# Antibody changes at a helical site on an Rrf2 family regulator

A glycine at the end of a helix, set between an aspartate and a tyrosine, marked the binding site on this Rrf2 family transcriptional regulator from Alphaproteobacteria. Having no side chain, it left the backbone open to close approach.

Target sequence: MRLSLHSDYALRILMALAATGRQMSVEEIAGQYGISRNHLAKVAQRLQALGYVSAQRGRGGGLTLARGADDVGVGTVVRQFENLEGLVECMDPATSTCPVCGGCGLQNALGGALAAFLAHLDGYTLTDLVPQPSRFRTLLGVA

Starting antibody Fv: VH: QITLKESGPTLVKPTQTLTLTCTFSGFSLTTTNLAVSWIRQPPGKALEWLALIFWKNRKVNNPSLKSRLTVTKDTSKNQVVLTMTNMDPVDTATYYCARRTELNILDYWGQGTLVTVSS VL: DIQMTQSPSSLSTSVGDRVTITCRASQGIFSPVAWYQQKPGKAPKLLIYEASKLQSGVASRFSGSGSGTDFTFTISSLQPEDVATYFCQQTWEQLLTFGQGTKLEIK

The predicted pose of the binder on its target:
Amino acid sequence: MRLSLHSDYALRILMALAATGRQMSVEEIAGQYGISRNHLAKVAQRLQALGYVSAQRGRGGGLTLARGADDVGVGTVVRQFENLEGLVECMDPATSTCPVCGGCGLQNALGGALAAFLAHLDGYTLTDLVPQPSRFRTLLGVA
Amino acid sequence: QITLKESGPTLVKPTQTLTLTCTFSGFSLTTTNLAVSWIRQPPGKALEWLALIFWKNRKVNNPSLKSRLTVTKDTSKNQVVLTMTNMDPVDTATYYCARRTELNILDYWGQGTLVTVSS
Amino acid sequence: DIQMTQSPSSLSTSVGDRVTITCRASQGIFSPVAWYQQKPGKAPKLLIYEASKLQSGVASRFSGSGSGTDFTFTISSLQPEDVATYFCQQTWEQLLTFGQGTKLEIK
């Protein structure tokens, strides 16, 4: 089981901004993580639309956090960037061919497990993901 | 045995600040995945969620009331405190605290306290 | 945010009748709903979680079903002590959202 690239990239952008406390360009963030600039840019636009980051255009532009790191819920970000339908065939009503759909316990059991996974993340803030900002900056190779 | 109990003033004048304390026993808010929620119910109306405070540092307020609400905790005393500023007669309601579990359900509720806002 | 719409808003029926209350989410939810009972002047009590699981100590005449956007709460044979308001809660978002409630009375 794996988080989508959208959730992964969203959290990476937010952690880098929280760890540095400064404006960072999409190019800088993508370069330090070694990941696709184009994907990261699309995720950054969505983070801005959702009010997590502010973008400044032009030369010397970049991203800053638009909310305090204590106000960013990890579970909320994951919900906003994950498509959690289709964890199993019967949880995606558009594609399910399961003959017992609606009559078996598997869908509700997996829905409950998914809810528990997200409820656990709901206790975390972005601050909790970067407990040692100076160590994070060193590992990421940024100032 | 898990219990929660709300305490605080039952009468508040408009513009004053309301402070309510939830005292609970039978669990600790240091237990992973637990949270305490504040909920209110105006007389004859639906339940309205106000705030959550989690076993870690996370706190969440209802966006429609965000600037008016502050929630804090003292885990050594098994207490959660709700503060609500600039009270108005429309805020007259029964206020509950409840335990939220990892399933995002409210399995234990306090008895509630009626808070009346009038001059 | 997810809005929960209950139907009916009130219901009057006879002891022994089957009672059905529905709850519809404004968008698909993956985690099943919870159902609560609130007797007059009392705090709500959890009856059903994960759409269909009975909380410990809850009578077997209560049941629930559904998934996605449509959920149903049933009392198989109404008893006098079941007079209360019943409401659903979505469990998907951390912003807790409740149905407006269904007031159940006996004729």

All structures and binding effects here were predicted by computation, and none was measured experimentally. Residues were numbered sequentially along each chain.

## The heavy-chain loops around target His120 and Gly123

In the starting Fv, which served as the initial working design, heavy Phe54 in CDR-H2 lay against target Asp122 and Gly123. Light Gln94 in CDR-L3 also touched target Asp122 and hydrogen-bonded to target Thr76.

The first mutant combined heavy p.Phe54Lys with light p.Gln94Tyr and was predicted to destabilize the complex severely. It could not be placed reliably on the target, so its contacts were unknown. A flexible, charged lysine may have covered the glycine poorly, or tyrosine may have been too bulky for the glutamine's place.

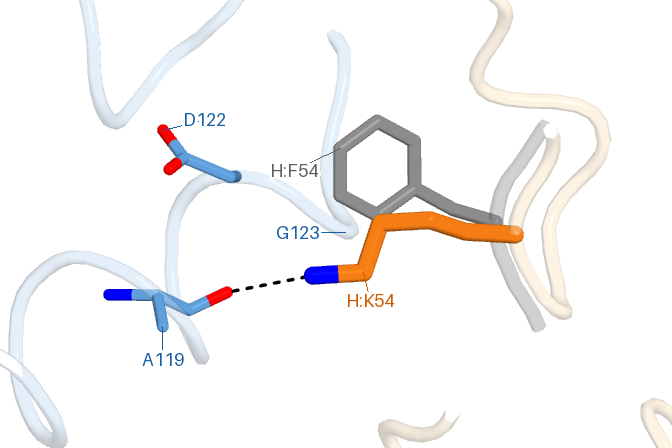
Heavy p.Phe54Lys beside target Ala119, Asp122 and Gly123, with the old side chain in gray, the new one in orange and target residues in blue. The close-ups each come from a single predicted structure, whose polar contacts are dashed; the discussion ignores those that don't recur across predictions.

On its own, heavy p.Asn33Ile in CDR-H1 was predicted to diminish binding. The asparagine had rested against target His120 and formed a hydrogen bond with it. The mutant gave no dependable structure, but an isoleucine side chain cannot make that bond, which suggested that the histidine preferred a polar partner.

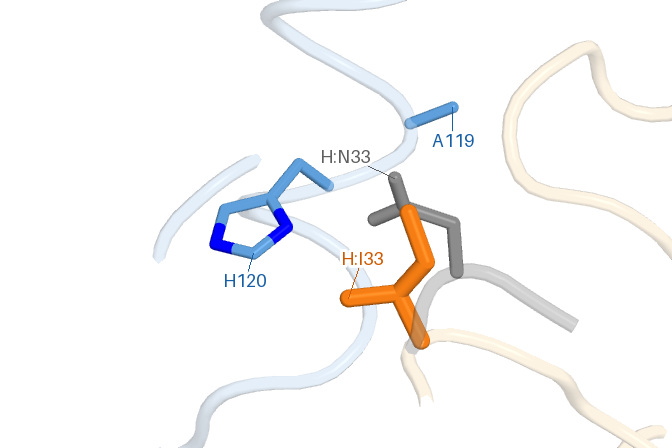
Heavy p.Asn33Ile near target Ala119 and His120.

A mutant carrying heavy p.Phe54Met and light p.Glu50Asp was expected to be a weaker binder. Its position on the target was uncertain. Light Glu50 in CDR-L2 had made no consistent contact, so the loss of the flat ring over target Asp122 and Gly123 seemed the likelier cause, although neither change was tested separately.

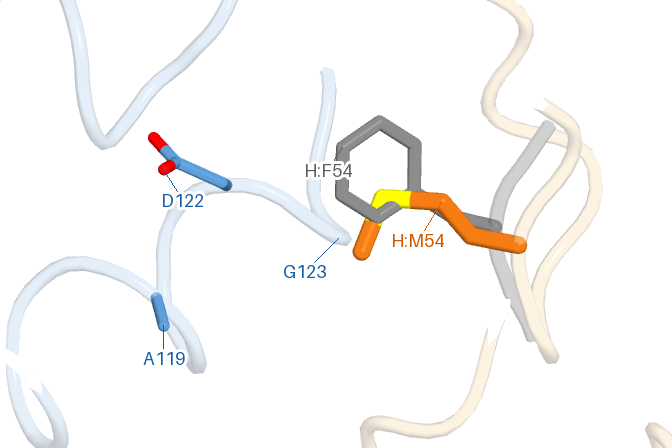
Heavy p.Phe54Met with target Ala119, Asp122 and Gly123.

Pairing heavy p.Phe54Asp with heavy p.Arg58Trp was predicted to be very harmful. Heavy Arg58, also in CDR-H2, had stretched across target Gly73, Gly123 and Thr125 and hydrogen-bonded to the backbone of target Asp122. No trustworthy arrangement emerged for the mutant. Removing a positive charge and adding a negative one near the target's aspartate was plausibly costly, as was the tryptophan's bulk.

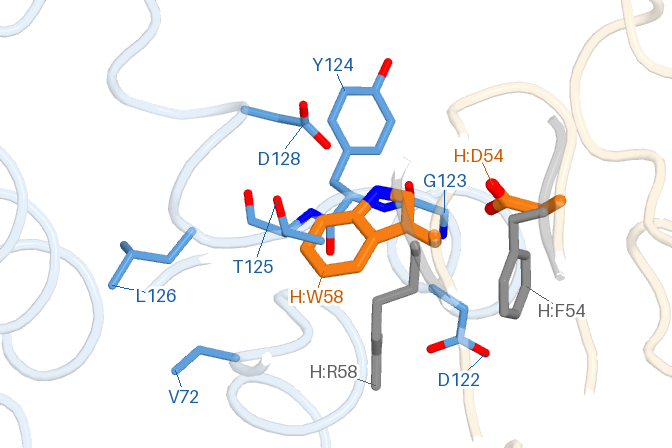
Heavy p.Arg58Trp and p.Phe54Asp, overlaid on the working design's pose, near target Asp122, Gly123, Tyr124, Thr125 and Asp128.

Heavy p.Phe54Tyr together with light p.Gln94Pro was predicted to stabilize the complex, and this mutant became the working design. Tyrosine preserved the ring's contacts with target Asp122 and Gly123, while proline stayed against target Asp122 without the glutamine's bond to target Thr76. Nearby, heavy Arg58 gained a salt bridge to target Asp122, and heavy Asn57 lost its hydrogen bond to target Asp128. The bridge, or a CDR-L3 stiffened by proline, may have outweighed those losses, but neither change could be credited alone.

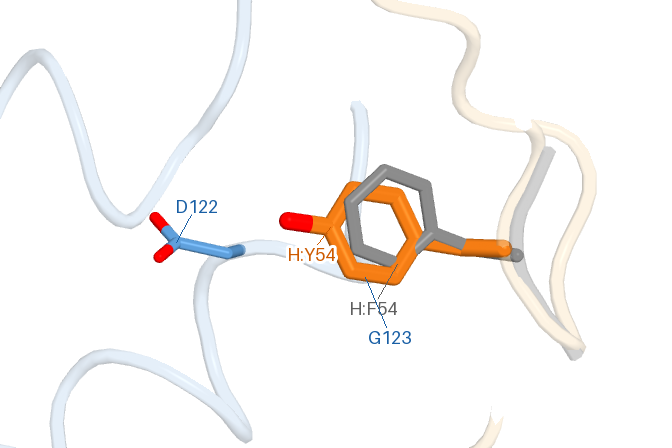
Heavy p.Phe54Tyr beside target Asp122 and Gly123.

In CDR-H1, heavy p.Thr32Asn was predicted to be harmful. The threonine had only grazed target His120, and the asparagine found no lasting partner. Across the interface, light Pro32 lost contact with target Asn108. That hinted at a shift in how the Fv sat, though the local contacts explained little.

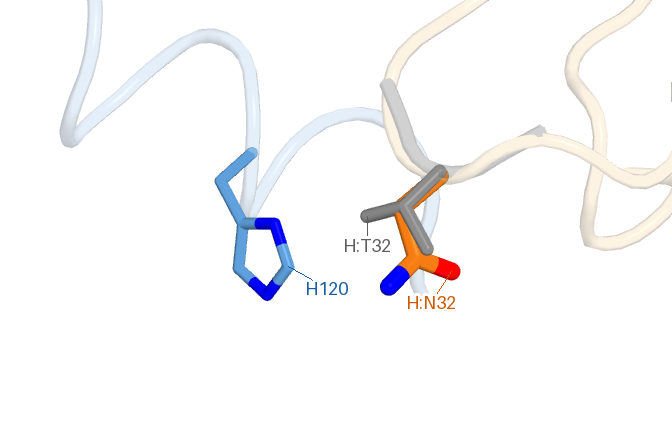
Heavy p.Thr32Asn near target His120.

## The light-chain loops along the target helix

The CDR-L1 change light p.Phe30Tyr was predicted to be harmless, with no clear gain, and was not kept. In the working design, the phenylalanine had touched target Leu84, Glu85, Met91 and Leu114. Tyrosine retained only target Glu85 and Met91, so this largely hydrophobic patch appeared to accept a ring in more than one arrangement.

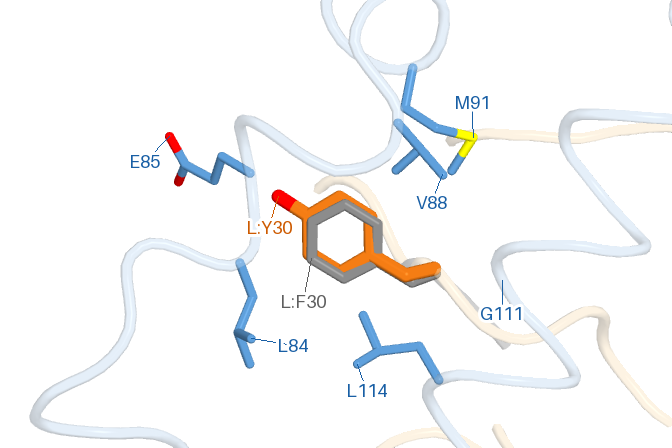
Light p.Phe30Tyr among target Leu84, Glu85, Met91 and Leu114.

Further along that loop, light p.Pro32Gln was predicted to boost binding and entered the working design. Proline had leaned on target Asn108, whereas glutamine reached target Ala115. Light Ser31 gained a hydrogen bond to target Asn108, and light Phe30 settled against target Gly111. Removing proline's backbone constraint probably let CDR-L1 fit the helix better, even though heavy Arg58 lost a hydrogen bond to target Thr76 and its salt bridge to target Asp122.

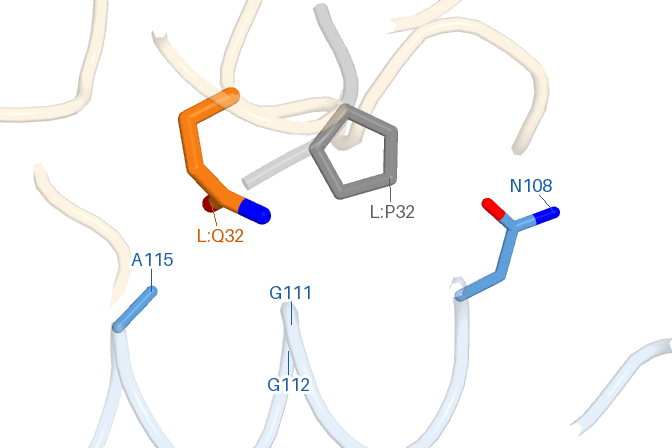
Light p.Pro32Gln with target Asn108, Gly111, Gly112 and Ala115.

With light p.Pro94Glu, predicted binding was essentially unchanged, and proline stayed in place. Both residues touched target Asp122, but glutamate brought a negative charge close to it. The absence of a clear penalty suggested a tolerant position, perhaps one where water screened the repulsion.

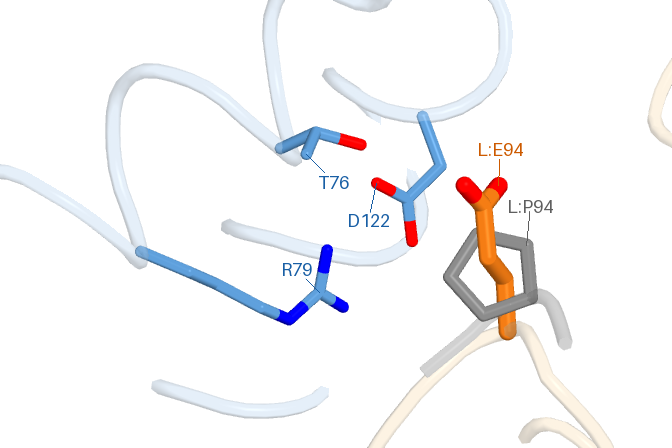
Light p.Pro94Glu near target Thr76, Arg79 and Asp122.

## The flanks at target Tyr124 and Leu84

Combining heavy p.Lys56Leu with light p.Phe30Tyr was predicted to be helpful, and both changes were carried forward. In CDR-H2, lysine had touched target Tyr124 and Asp128, while leucine met only Tyr124, whose ring suits a nonpolar neighbour. Light Tyr30 kept the phenylalanine's contacts with target Met91, Gly111 and Leu114 and added a hydrogen bond to the backbone of target Leu84. Because the same tyrosine had been neutral earlier, the benefit could have come from the leucine, from better placement of the ring once light Gln32 was present, or from both.

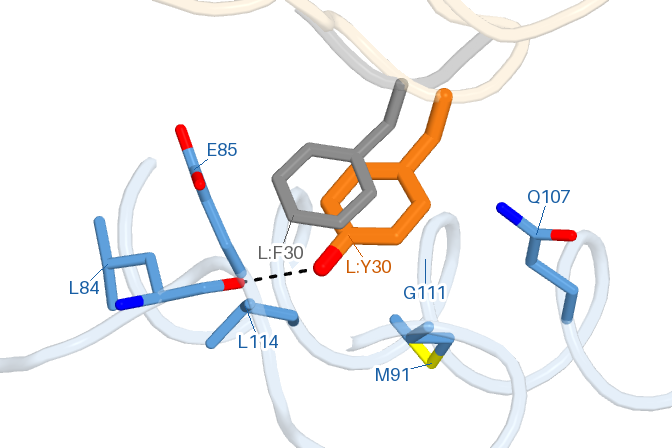
Light p.Phe30Tyr beside target Leu84, Met91, Gly111 and Leu114.

Heavy p.Leu56Arg with light p.Pro94Leu was predicted to destabilize the complex. Arginine kept the contact with target Tyr124, extended to Gly123 and formed a salt bridge with Asp128. Light Leu94 touched target Asp122 as proline had. These contacts did not explain the decline. The cost of stripping water from charged groups, or the loss of proline's shape, may have contributed, although glutamate had replaced that proline without predicted harm.

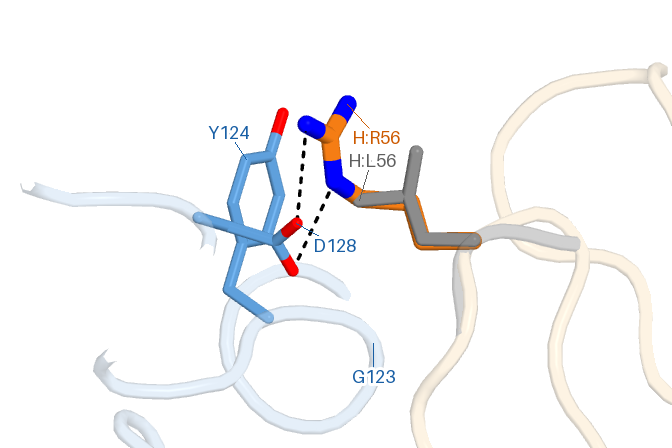
Heavy p.Leu56Arg with target Gly123, Tyr124 and Asp128.

The adjacent changes light p.Tyr30Ser and p.Ser31Gln were expected to give a weaker binder. Light Ser30 reached only target Gly111, giving up the contacts with target Met91 and Leu114 and the bond to the Leu84 backbone. Light Gln31 still touched target Asn108 but no longer hydrogen-bonded to it. Reduced hydrophobic cover and poorer polar pairing could each have mattered.

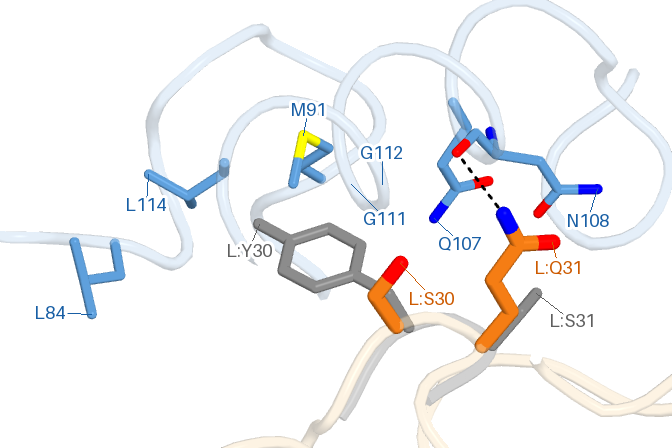
Light p.Tyr30Ser and p.Ser31Gln among target Leu84, Met91, Asn108, Gly111 and Leu114.

Heavy p.Arg58Lys was predicted to diminish binding. Lysine preserved the contacts with target Gly73, Gly123 and Thr125 and the bond to the target's Asp122 backbone. It lost the contact with target Tyr124 and the hydrogen bond to target Thr76, which arginine had regained in the working design. A new contact between heavy Leu56 and target Asp128 did not compensate. Since the charge was conserved, arginine's longer reach and broad, hydrogen-bonding guanidinium group were the likely advantage.

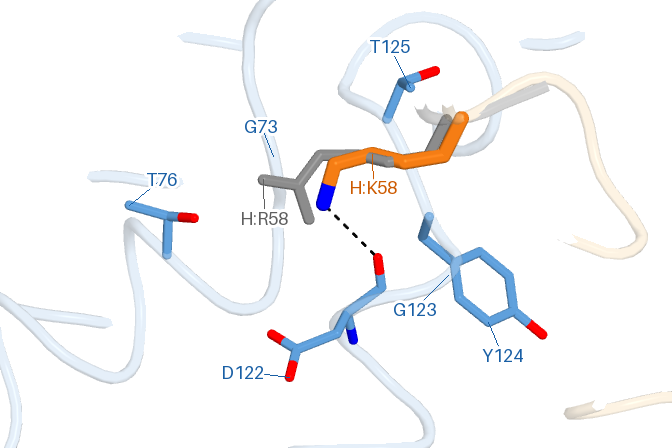
Heavy p.Arg58Lys near target Gly73, Thr76, Asp122, Tyr124 and Thr125.

The mutant with light p.Tyr30Ser and p.Trp92Leu was expected to be a far weaker binder. The CDR-L3 tryptophan had covered target Leu84, Leu114, Ala115 and Leu118. Leucine kept only the hydrogen bond from its backbone to target Arg79, while light Ser30 lost the tyrosine's hold and merely brushed target Gln107 and Gly111. The decline exceeded that of the other serine mutant, which pointed to a role for the broad indole ring, although its removal was never tested alone.

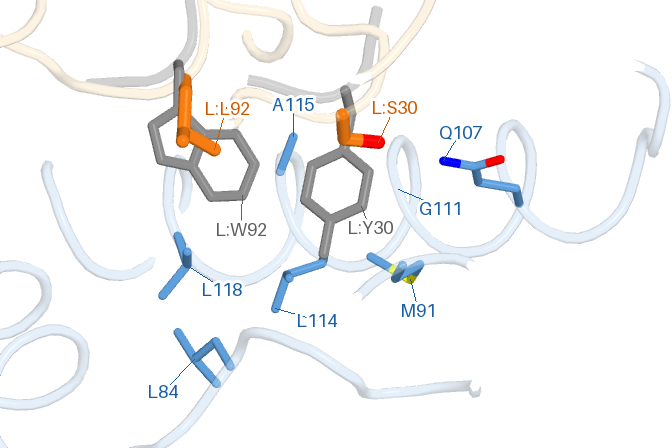
Light p.Trp92Leu and p.Tyr30Ser with target Leu84, Met91, Gly111, Leu114, Ala115 and Leu118.

## The whole interface

The best design carried heavy p.Phe54Tyr and p.Lys56Leu with light p.Phe30Tyr, p.Pro32Gln and p.Gln94Pro. It was expected to be a much stronger binder than the starting Fv, and its interface was modelled with moderate confidence.

Final sequence: VH: QITLKESGPTLVKPTQTLTLTCTFSGFSLTTTNLAVSWIRQPPGKALEWLALIYWLNRKVNNPSLKSRLTVTKDTSKNQVVLTMTNMDPVDTATYYCARRTELNILDYWGQGTLVTVSS VL: DIQMTQSPSSLSTSVGDRVTITCRASQGIYSQVAWYQQKPGKAPKLLIYEASKLQSGVASRFSGSGSGTDFTFTISSLQPEDVATYFCQQTWEPLLTFGQGTKLEIK

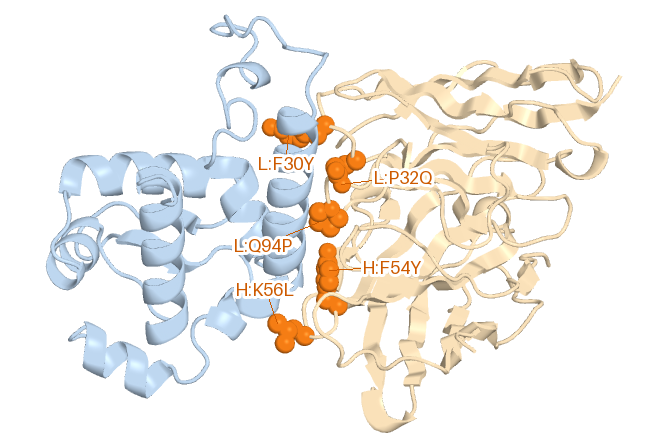
The whole final complex, with the target in pale blue, the binder in pale orange and side chains that differ from the start as orange spheres.

On the heavy chain, the predictions favored an aromatic ring at position 54 over target Gly123, arginine at 58, and asparagine at 33 to hydrogen-bond with target His120. Threonine was preferred at heavy 32, and leucine suited heavy 56, though it was only assessed alongside other changes. Heavy Trp55 lay across target His120, Gly123 and Tyr124 but was never varied.

On the light chain, they favored large aromatics at 30 and 92 over the hydrophobic patch around target Leu114, a small hydrogen-bonding serine at 31 facing target Asn108, and glutamine over proline at 32. Light 94 accepted proline and glutamate about equally.

The predictions argued against replacing the interface rings with small, aliphatic or charged side chains, putting a hydrophobic residue at heavy 33, or treating lysine as equivalent to heavy Arg58. They also gave no support for pursuing a salt bridge to target Asp128 for its own sake.